# Side-chain swaps in an antibody Fv directed at a Bacillales thioredoxin domain

The binder covers a surface of helix and adjoining loops on a thioredoxin domain-containing protein from Bacillales. This surface mixes nonpolar side chains with polar and acidic ones.

Target sequence: MQDWTKEKQLEERILQEEKLALYFYTPLCGTCQLAGRMLEIAEQAVPRFPYAKANLNYVPQMAEKYQIESVPCLLLLKNGKAIDKVYAFQSVPALFEKLSSF

Starting antibody Fv: VH: EVQLVQSGAEVKKPGSSVKVSCKASGYTFSDYFISWVRQAPGQGLEWMGEIFILLDEAYYAQKFQGRVTITADESTSTAYMELSSLRSEDTAVYYCARGLDILSPAVYWGQGTLVTVSS VL: NFMLTQPHSVSESPGKTVTISCTRSSGDISLNSVQWYQQRPGSAPTTVIYRYNKRASGVPDRFSGSIDSSSNSASLTISGLKTEDEADYYCQSQILSKYTRVFGGGTKLTVL

The two are predicted to dock like this:
Amino acid sequence: MQDWTKEKQLEERILQEEKLALYFYTPLCGTCQLAGRMLEIAEQAVPRFPYAKANLNYVPQMAEKYQIESVPCLLLLKNGKAIDKVYAFQSVPALFEKLSSF
Amino acid sequence: EVQLVQSGAEVKKPGSSVKVSCKASGYTFSDYFISWVRQAPGQGLEWMGEIFILLDEAYYAQKFQGRVTITADESTSTAYMELSSLRSEDTAVYYCARGLDILSPAVYWGQGTLVTVSS
Amino acid sequence: NFMLTQPHSVSESPGKTVTISCTRSSGDISLNSVQWYQQRPGSAPTTVIYRYNKRASGVPDRFSGSIDSSSNSASLTISGLKTEDEADYYCQSQILSKYTRVFGGGTKLTVL
């Protein structure tokens, strides 16, 4: 999973992907560590589109753009449009089902 | 040790402006945002706005939009809050605070700066 | 916009337990985080709890935070009350996507 925290043109980079799983976290978010590991496992099982992460502290404009209200937050994006937004990752099987149907 | 040291008390006339400084030490200044909070005498805490220092982007409470400007100087590790068109209702203690992250906006607090607006 | 409603005052005896409530009028309290601040008379606020239930550095274990999604509320619980706990307590939350941060009205804790 690539780290896009310091991507200079993040919004343009997002638009370059037909499908994208974009994960937002903060370093001091305890639940973000577990959520990040779960997503990495699911990525290995569903490697059909790019996976990226960003530290929301450095990209606060994404909170307004995508209506992000907490971390961890997974966005499933088609051509820069969020078609799903997930705060409760629940389990690796639940993530797998959601990513497989994306 | 994280420290936020604010400028001294000020007495201002209605219609003027005030600029309060907040000098940070004990951490890498650009890694964290700074929030500004005020407290009128006998009243509760009121959020005014914040600045994401690395991005040089400030966000303001709607109530203060157009009257408040929040800036930072990385070379001096100092944040500033300027409030214009002062009224007597702006008499308050003004605090700066440093967050841990965007969901935990105030964890370390400055000592406060009393601004008195009187004719 | 939303409001956070706290009781105006609470009181309890030393050694006892007190709970201060914070009810969010709209939006989900389980999103957007909740902080708790302590302010002793004449002093700047200090942070007691961040991110619902995490104690800030140096805060004793007798301070704890929780939320209740069914009532859309947060609580600060102080056990083993000491006279030094006498202070004003503020909860705080936000609408992250609008950069809007809101404090509760504050609760004066008296230790009798």

All structures and binding changes described here are computational predictions, not experimental observations. Residues are numbered sequentially along each chain, not by an antibody convention. Each mutant is built on and compared with the best design so far, called the template.

1. Light-chain S33, in CDR-L1, has no steady contact with the target and is swapped for tyrosine. In the S33Y mutant, the binder's predicted hold on the target is weaker. No reliable bound arrangement emerges, so contacts cannot explain the loss, although the ring may simply be too bulky here.

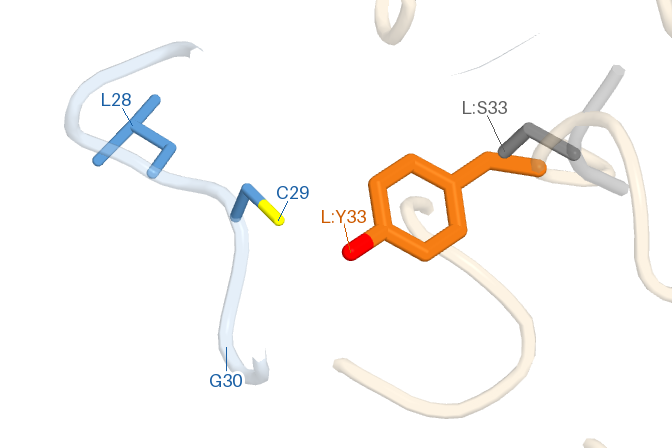
Light-chain S33Y is shown with target L28, C29 and G30, with the old side chain gray, the new one orange and target residues blue. The close-ups each come from a single predicted structure, whose polar contacts are dashed; a bond that most other predictions lack is treated as absent in the text.

2. Heavy-chain D101, in CDR-H3, rests against target T26 and hydrogen-bonds to it. The binder is modified through D101E, and its predicted affinity falls. The complex cannot be placed with confidence. Since the charge is preserved, the extra methylene is the likely difficulty.

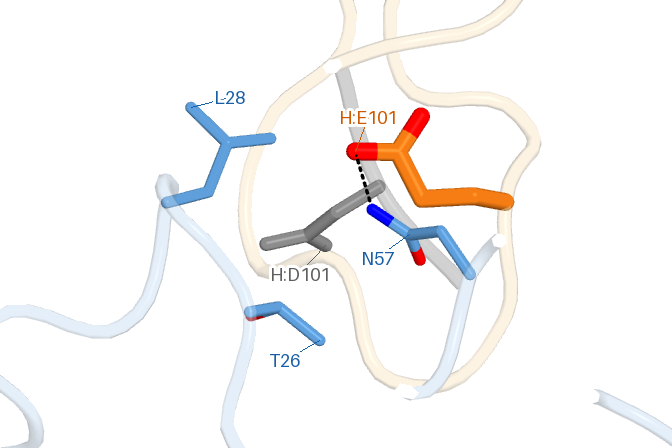
Heavy-chain D101E is shown with target T26, L28 and N57.

3. Light-chain L96, in CDR-L3, lies against target E69 and makes a backbone hydrogen bond to it. In the calculation, L96I appears to compromise binding severely. No dependable pose results. Moving the side chain's branch next to the backbone may disturb the loop shape that engages target E69.

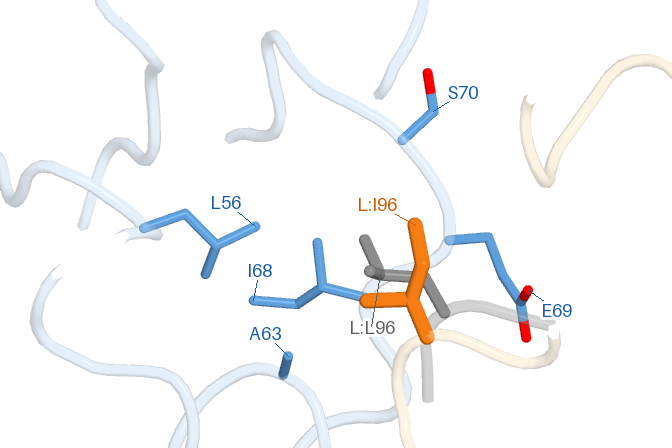
Light-chain L96I is shown with target I68, E69 and S70.

4. Heavy-chain E57, in CDR-H2, makes no lasting target contact. Carrying E57R, the modelled complex appears more stable than the template. The arginine forms a salt bridge with target E64, and heavy-chain Y59 gains packing and a hydrogen bond with the same glutamate. Replacing a like charge with an opposite one probably accounts for the gain. This mutant becomes the template.

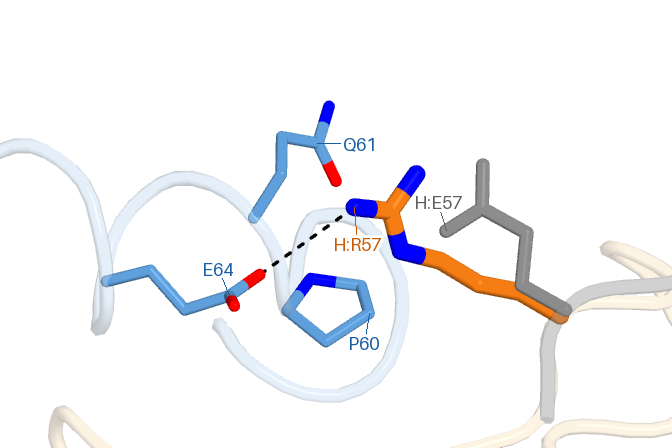
Heavy-chain E57R is shown with target P60, Q61 and E64.

5. Heavy-chain D101, still hydrogen-bonded to target T26, is changed to glutamate on the new template. Swapping in D101E is expected to leave a weaker binder. The glutamate keeps the contacts with target T26 and reaches target L28, but heavy-chain Y59 and light-chain Y99 both lose hold of target E64. The longer side chain may shift the binder enough to cost contacts elsewhere.

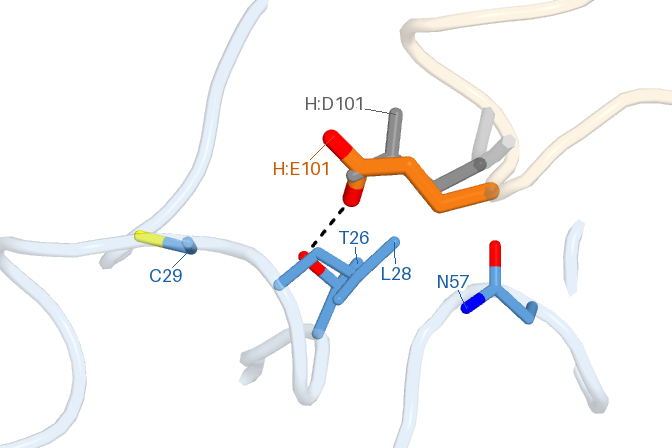
Heavy-chain D101E is shown with target T26, L28, C29 and N57.

6. Consider heavy-chain L100E, which replaces a CDR-H3 leucine resting on target L28 and tends to worsen predicted binding. The glutamate only grazes target L28 and N57. Light-chain N32 gains contacts with target E69, but heavy-chain Y59 parts from target E64, and light-chain L31 loses its backbone hydrogen bond to target S70. A carboxylate is probably a poor partner for the target's leucine.

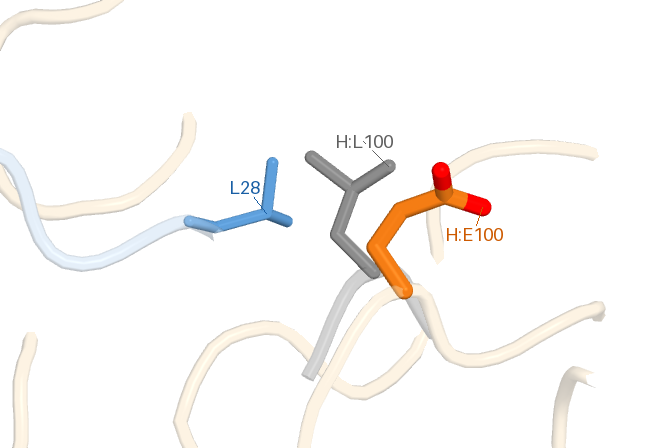
Heavy-chain L100E is shown with target L28.

7. Heavy-chain D101E and I102L are made together in CDR-H3. The aspartate hydrogen-bonds to target T26, while the isoleucine sits against target L56 and P60 and makes a backbone hydrogen bond to target N57. In the double mutant, the binder's computed hold is far weaker. No trustworthy complex is obtained, and this mutant alone cannot apportion the loss between the swaps.

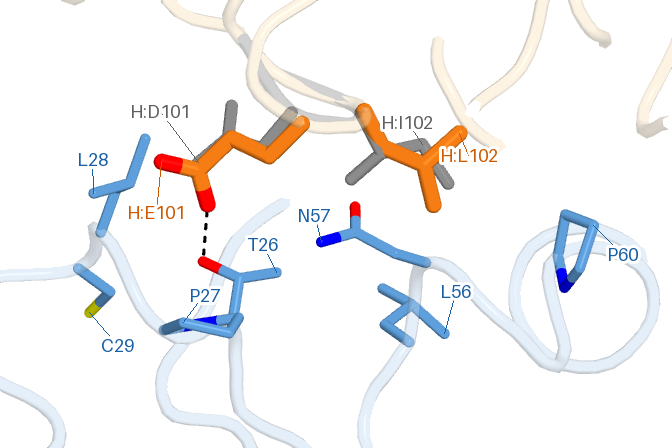
Heavy-chain D101E and I102L are shown with target T26, L28, L56, N57 and P60.

8. Heavy-chain I102, the partner of target L56, N57 and P60, is now changed alone. The binder is modified through I102L, and its predicted affinity falls sharply. The binding geometry is again uncertain, so this swap is damaging even without D101E. Leucine and isoleucine are isomers, which suggests that shape matters here beyond size or hydrophobicity.

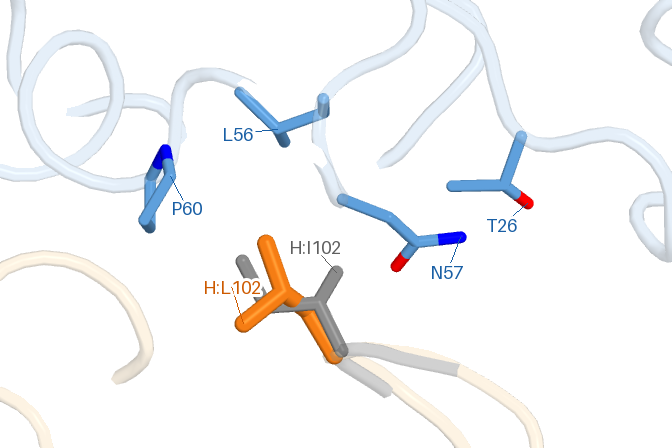
Heavy-chain I102L is shown with target T26, L56, N57 and P60.

9. Heavy-chain L54, in CDR-H2, leans on target Y58. According to the prediction, L54R appears to boost binding. The arginine has no steady target partner, so the contacts do not explain the gain, though longer-range attraction to the site's acidic residues is possible. The swap joins E57R in the template.

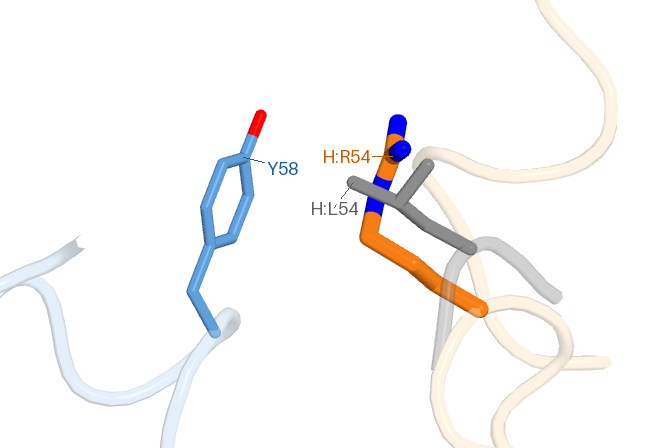
Heavy-chain L54R is shown with target Y58.

10. Light-chain Y99, in CDR-L3, lies against target P60 and E64 and hydrogen-bonds to the proline's backbone. Carrying Y99M, the modelled complex appears less stable than the template. Methionine retains only the packing against target P60. In this setting, nothing seems to make up for the missing hydroxyl and ring.

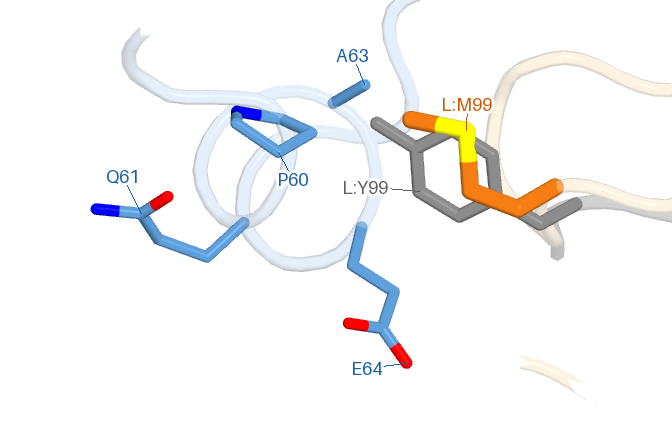
Light-chain Y99M is shown with target P60, Q61, A63 and E64.

11. Light-chain L31, in CDR-L1, contacts target S70 and Y87, with a backbone hydrogen bond to the former. Swapping in L31S is predicted to leave a weaker binder. The new serine merely brushes target E69 and S70. It is probably too short to reach the target's tyrosine and steady the loop.

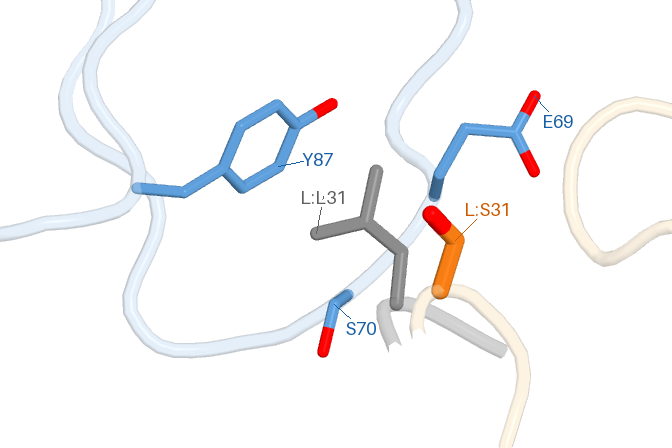
Light-chain L31S is shown with target E69, S70 and Y87.

12. Consider heavy-chain I102M, another swap of the isoleucine against target L56 and P60, which tends to worsen computed binding greatly. Methionine keeps both partners and the backbone hydrogen bond to target N57, so the contacts offer no explanation. Taken with I102L, the result suggests a preference for isoleucine's compact, β-branched shape.

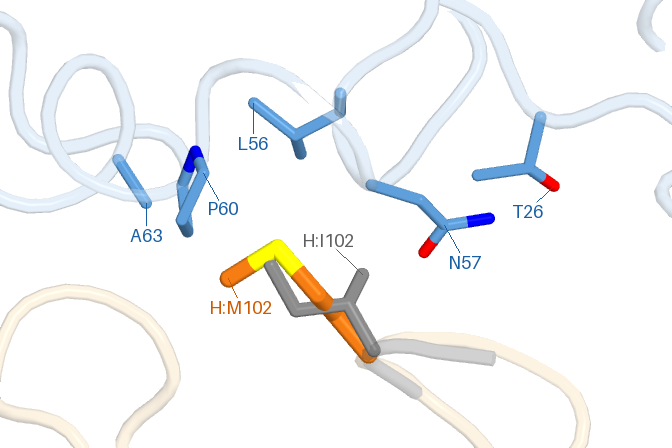
Heavy-chain I102M is shown with target L56, N57, P60 and A63.

13. Light-chain I95, in CDR-L3, makes only glancing contact with target E69. In the I95N mutant, the binder's predicted hold is much weaker. Asparagine finds no steady partner, light-chain L96 and S97 lose their backbone hydrogen bonds to target E69, and L96 also loses its packing there. Position 95 may therefore help set how its neighbours meet the target.

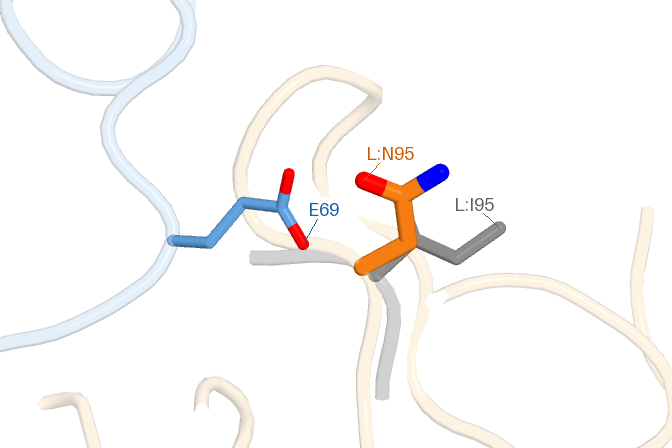
Light-chain I95N is shown with target E69.

14. Light-chain S97, in CDR-L3, touches target Q67 and hydrogen-bonds to target E69 through both backbone and side chain. The binder is modified through S97T, and its computed affinity falls steeply. No convincing bound structure is found. Threonine keeps the hydroxyl, so its added methyl group may crowd this closely bonded site.

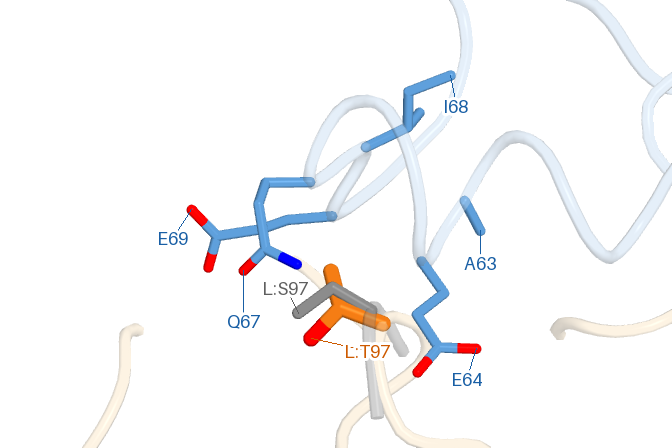
Light-chain S97T is shown with target Q67, I68 and E69.

15. Heavy-chain F52I, in CDR-H2, is combined with light-chain Y99M. Both original rings rest on target P60, and the tyrosine also bonds to its backbone and touches target E64. In the calculation, the pair appears roughly neutral, and the template is unchanged. Isoleucine maintains the contact with target P60, which methionine hardly reaches. Since Y99M alone is unfavourable, F52I may compensate for it, but the contacts do not show how.

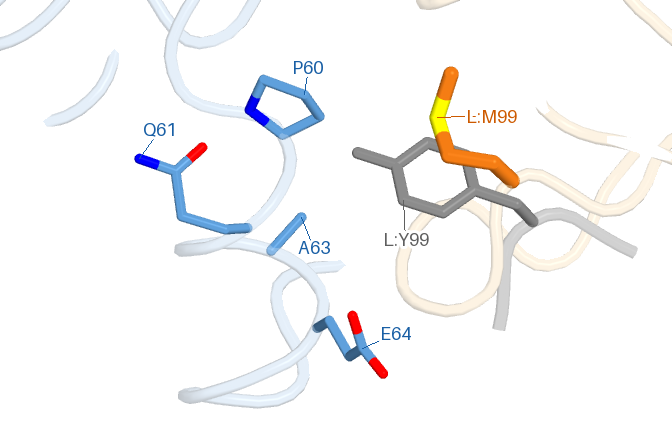
Light-chain Y99M is shown with target P60, Q61, A63 and E64.

16. Light-chain N32, in CDR-L1, and light-chain I95, in CDR-L3, each only skim target E69 in the template. Carrying N32Y and I95K, the modelled complex appears more stable, and both swaps are kept. The tyrosine lies against target E69 while the lysine forms a salt bridge with it. Heavy-chain D101 gains contact with target L28 and light-chain S97 gains a backbone hydrogen bond to target Q67, although light-chain Y99 leaves target P60. Fuller engagement of target E69 is the likely benefit, but neither swap can be credited separately.

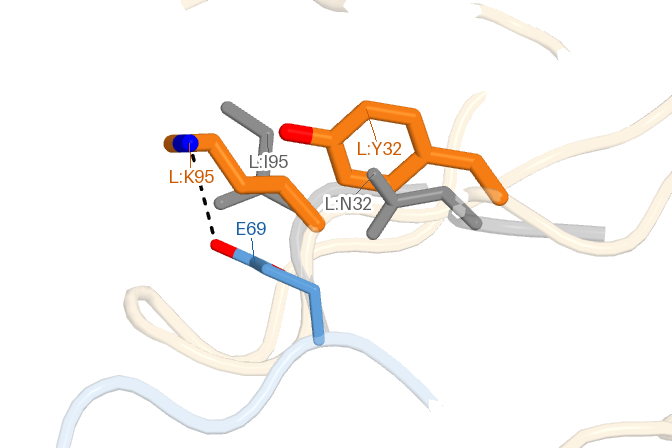
Light-chain N32Y and I95K are shown with target E69.

The best design overall carries heavy-chain L54R and E57R with light-chain N32Y and I95K. It is predicted to bind far better than the starting Fv, with moderate confidence in the modelled interface.

Final sequence: VH: EVQLVQSGAEVKKPGSSVKVSCKASGYTFSDYFISWVRQAPGQGLEWMGEIFIRLDRAYYAQKFQGRVTITADESTSTAYMELSSLRSEDTAVYYCARGLDILSPAVYWGQGTLVTVSS VL: NFMLTQPHSVSESPGKTVTISCTRSSGDISLYSVQWYQQRPGSAPTTVIYRYNKRASGVPDRFSGSIDSSSNSASLTISGLKTEDEADYYCQSQKLSKYTRVFGGGTKLTVL

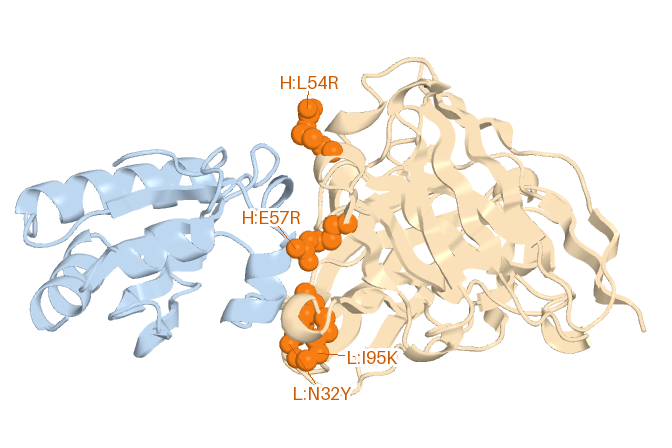
The final complex is shown with the target pale blue, the binder pale orange and the side chains that differ from the start as orange spheres.

The predictions favour a binder that combines closely fitted nonpolar contacts with positive charge near the target's glutamates. In the heavy chain, this means isoleucine at 102 against target L56 and P60, leucine at 100 against target L28, and the short aspartate at 101 bonded to target T26. Arginine is favoured at heavy-chain 54 and 57, although the first has no steady contact and the second, in the final complex, rests on target Q61 instead of pairing with target E64.

In the light chain, the favoured arrangement surrounds target E69 with L96, the small hydroxyl-bearing S97, and Y32 together with K95. Leucine at light-chain 31 extends the interface to target S70 and Y87, and tyrosine at light-chain 99 covers target E64.

The predictions argue against an acid at heavy-chain 100 and, in the light chain, against serine at 31, tyrosine at 33, asparagine at 95 and methionine alone at 99. Seemingly conservative swaps call for particular care, since changes of shape at heavy-chain 102 and light-chain 96 and 97 bring some of the largest predicted losses in binding.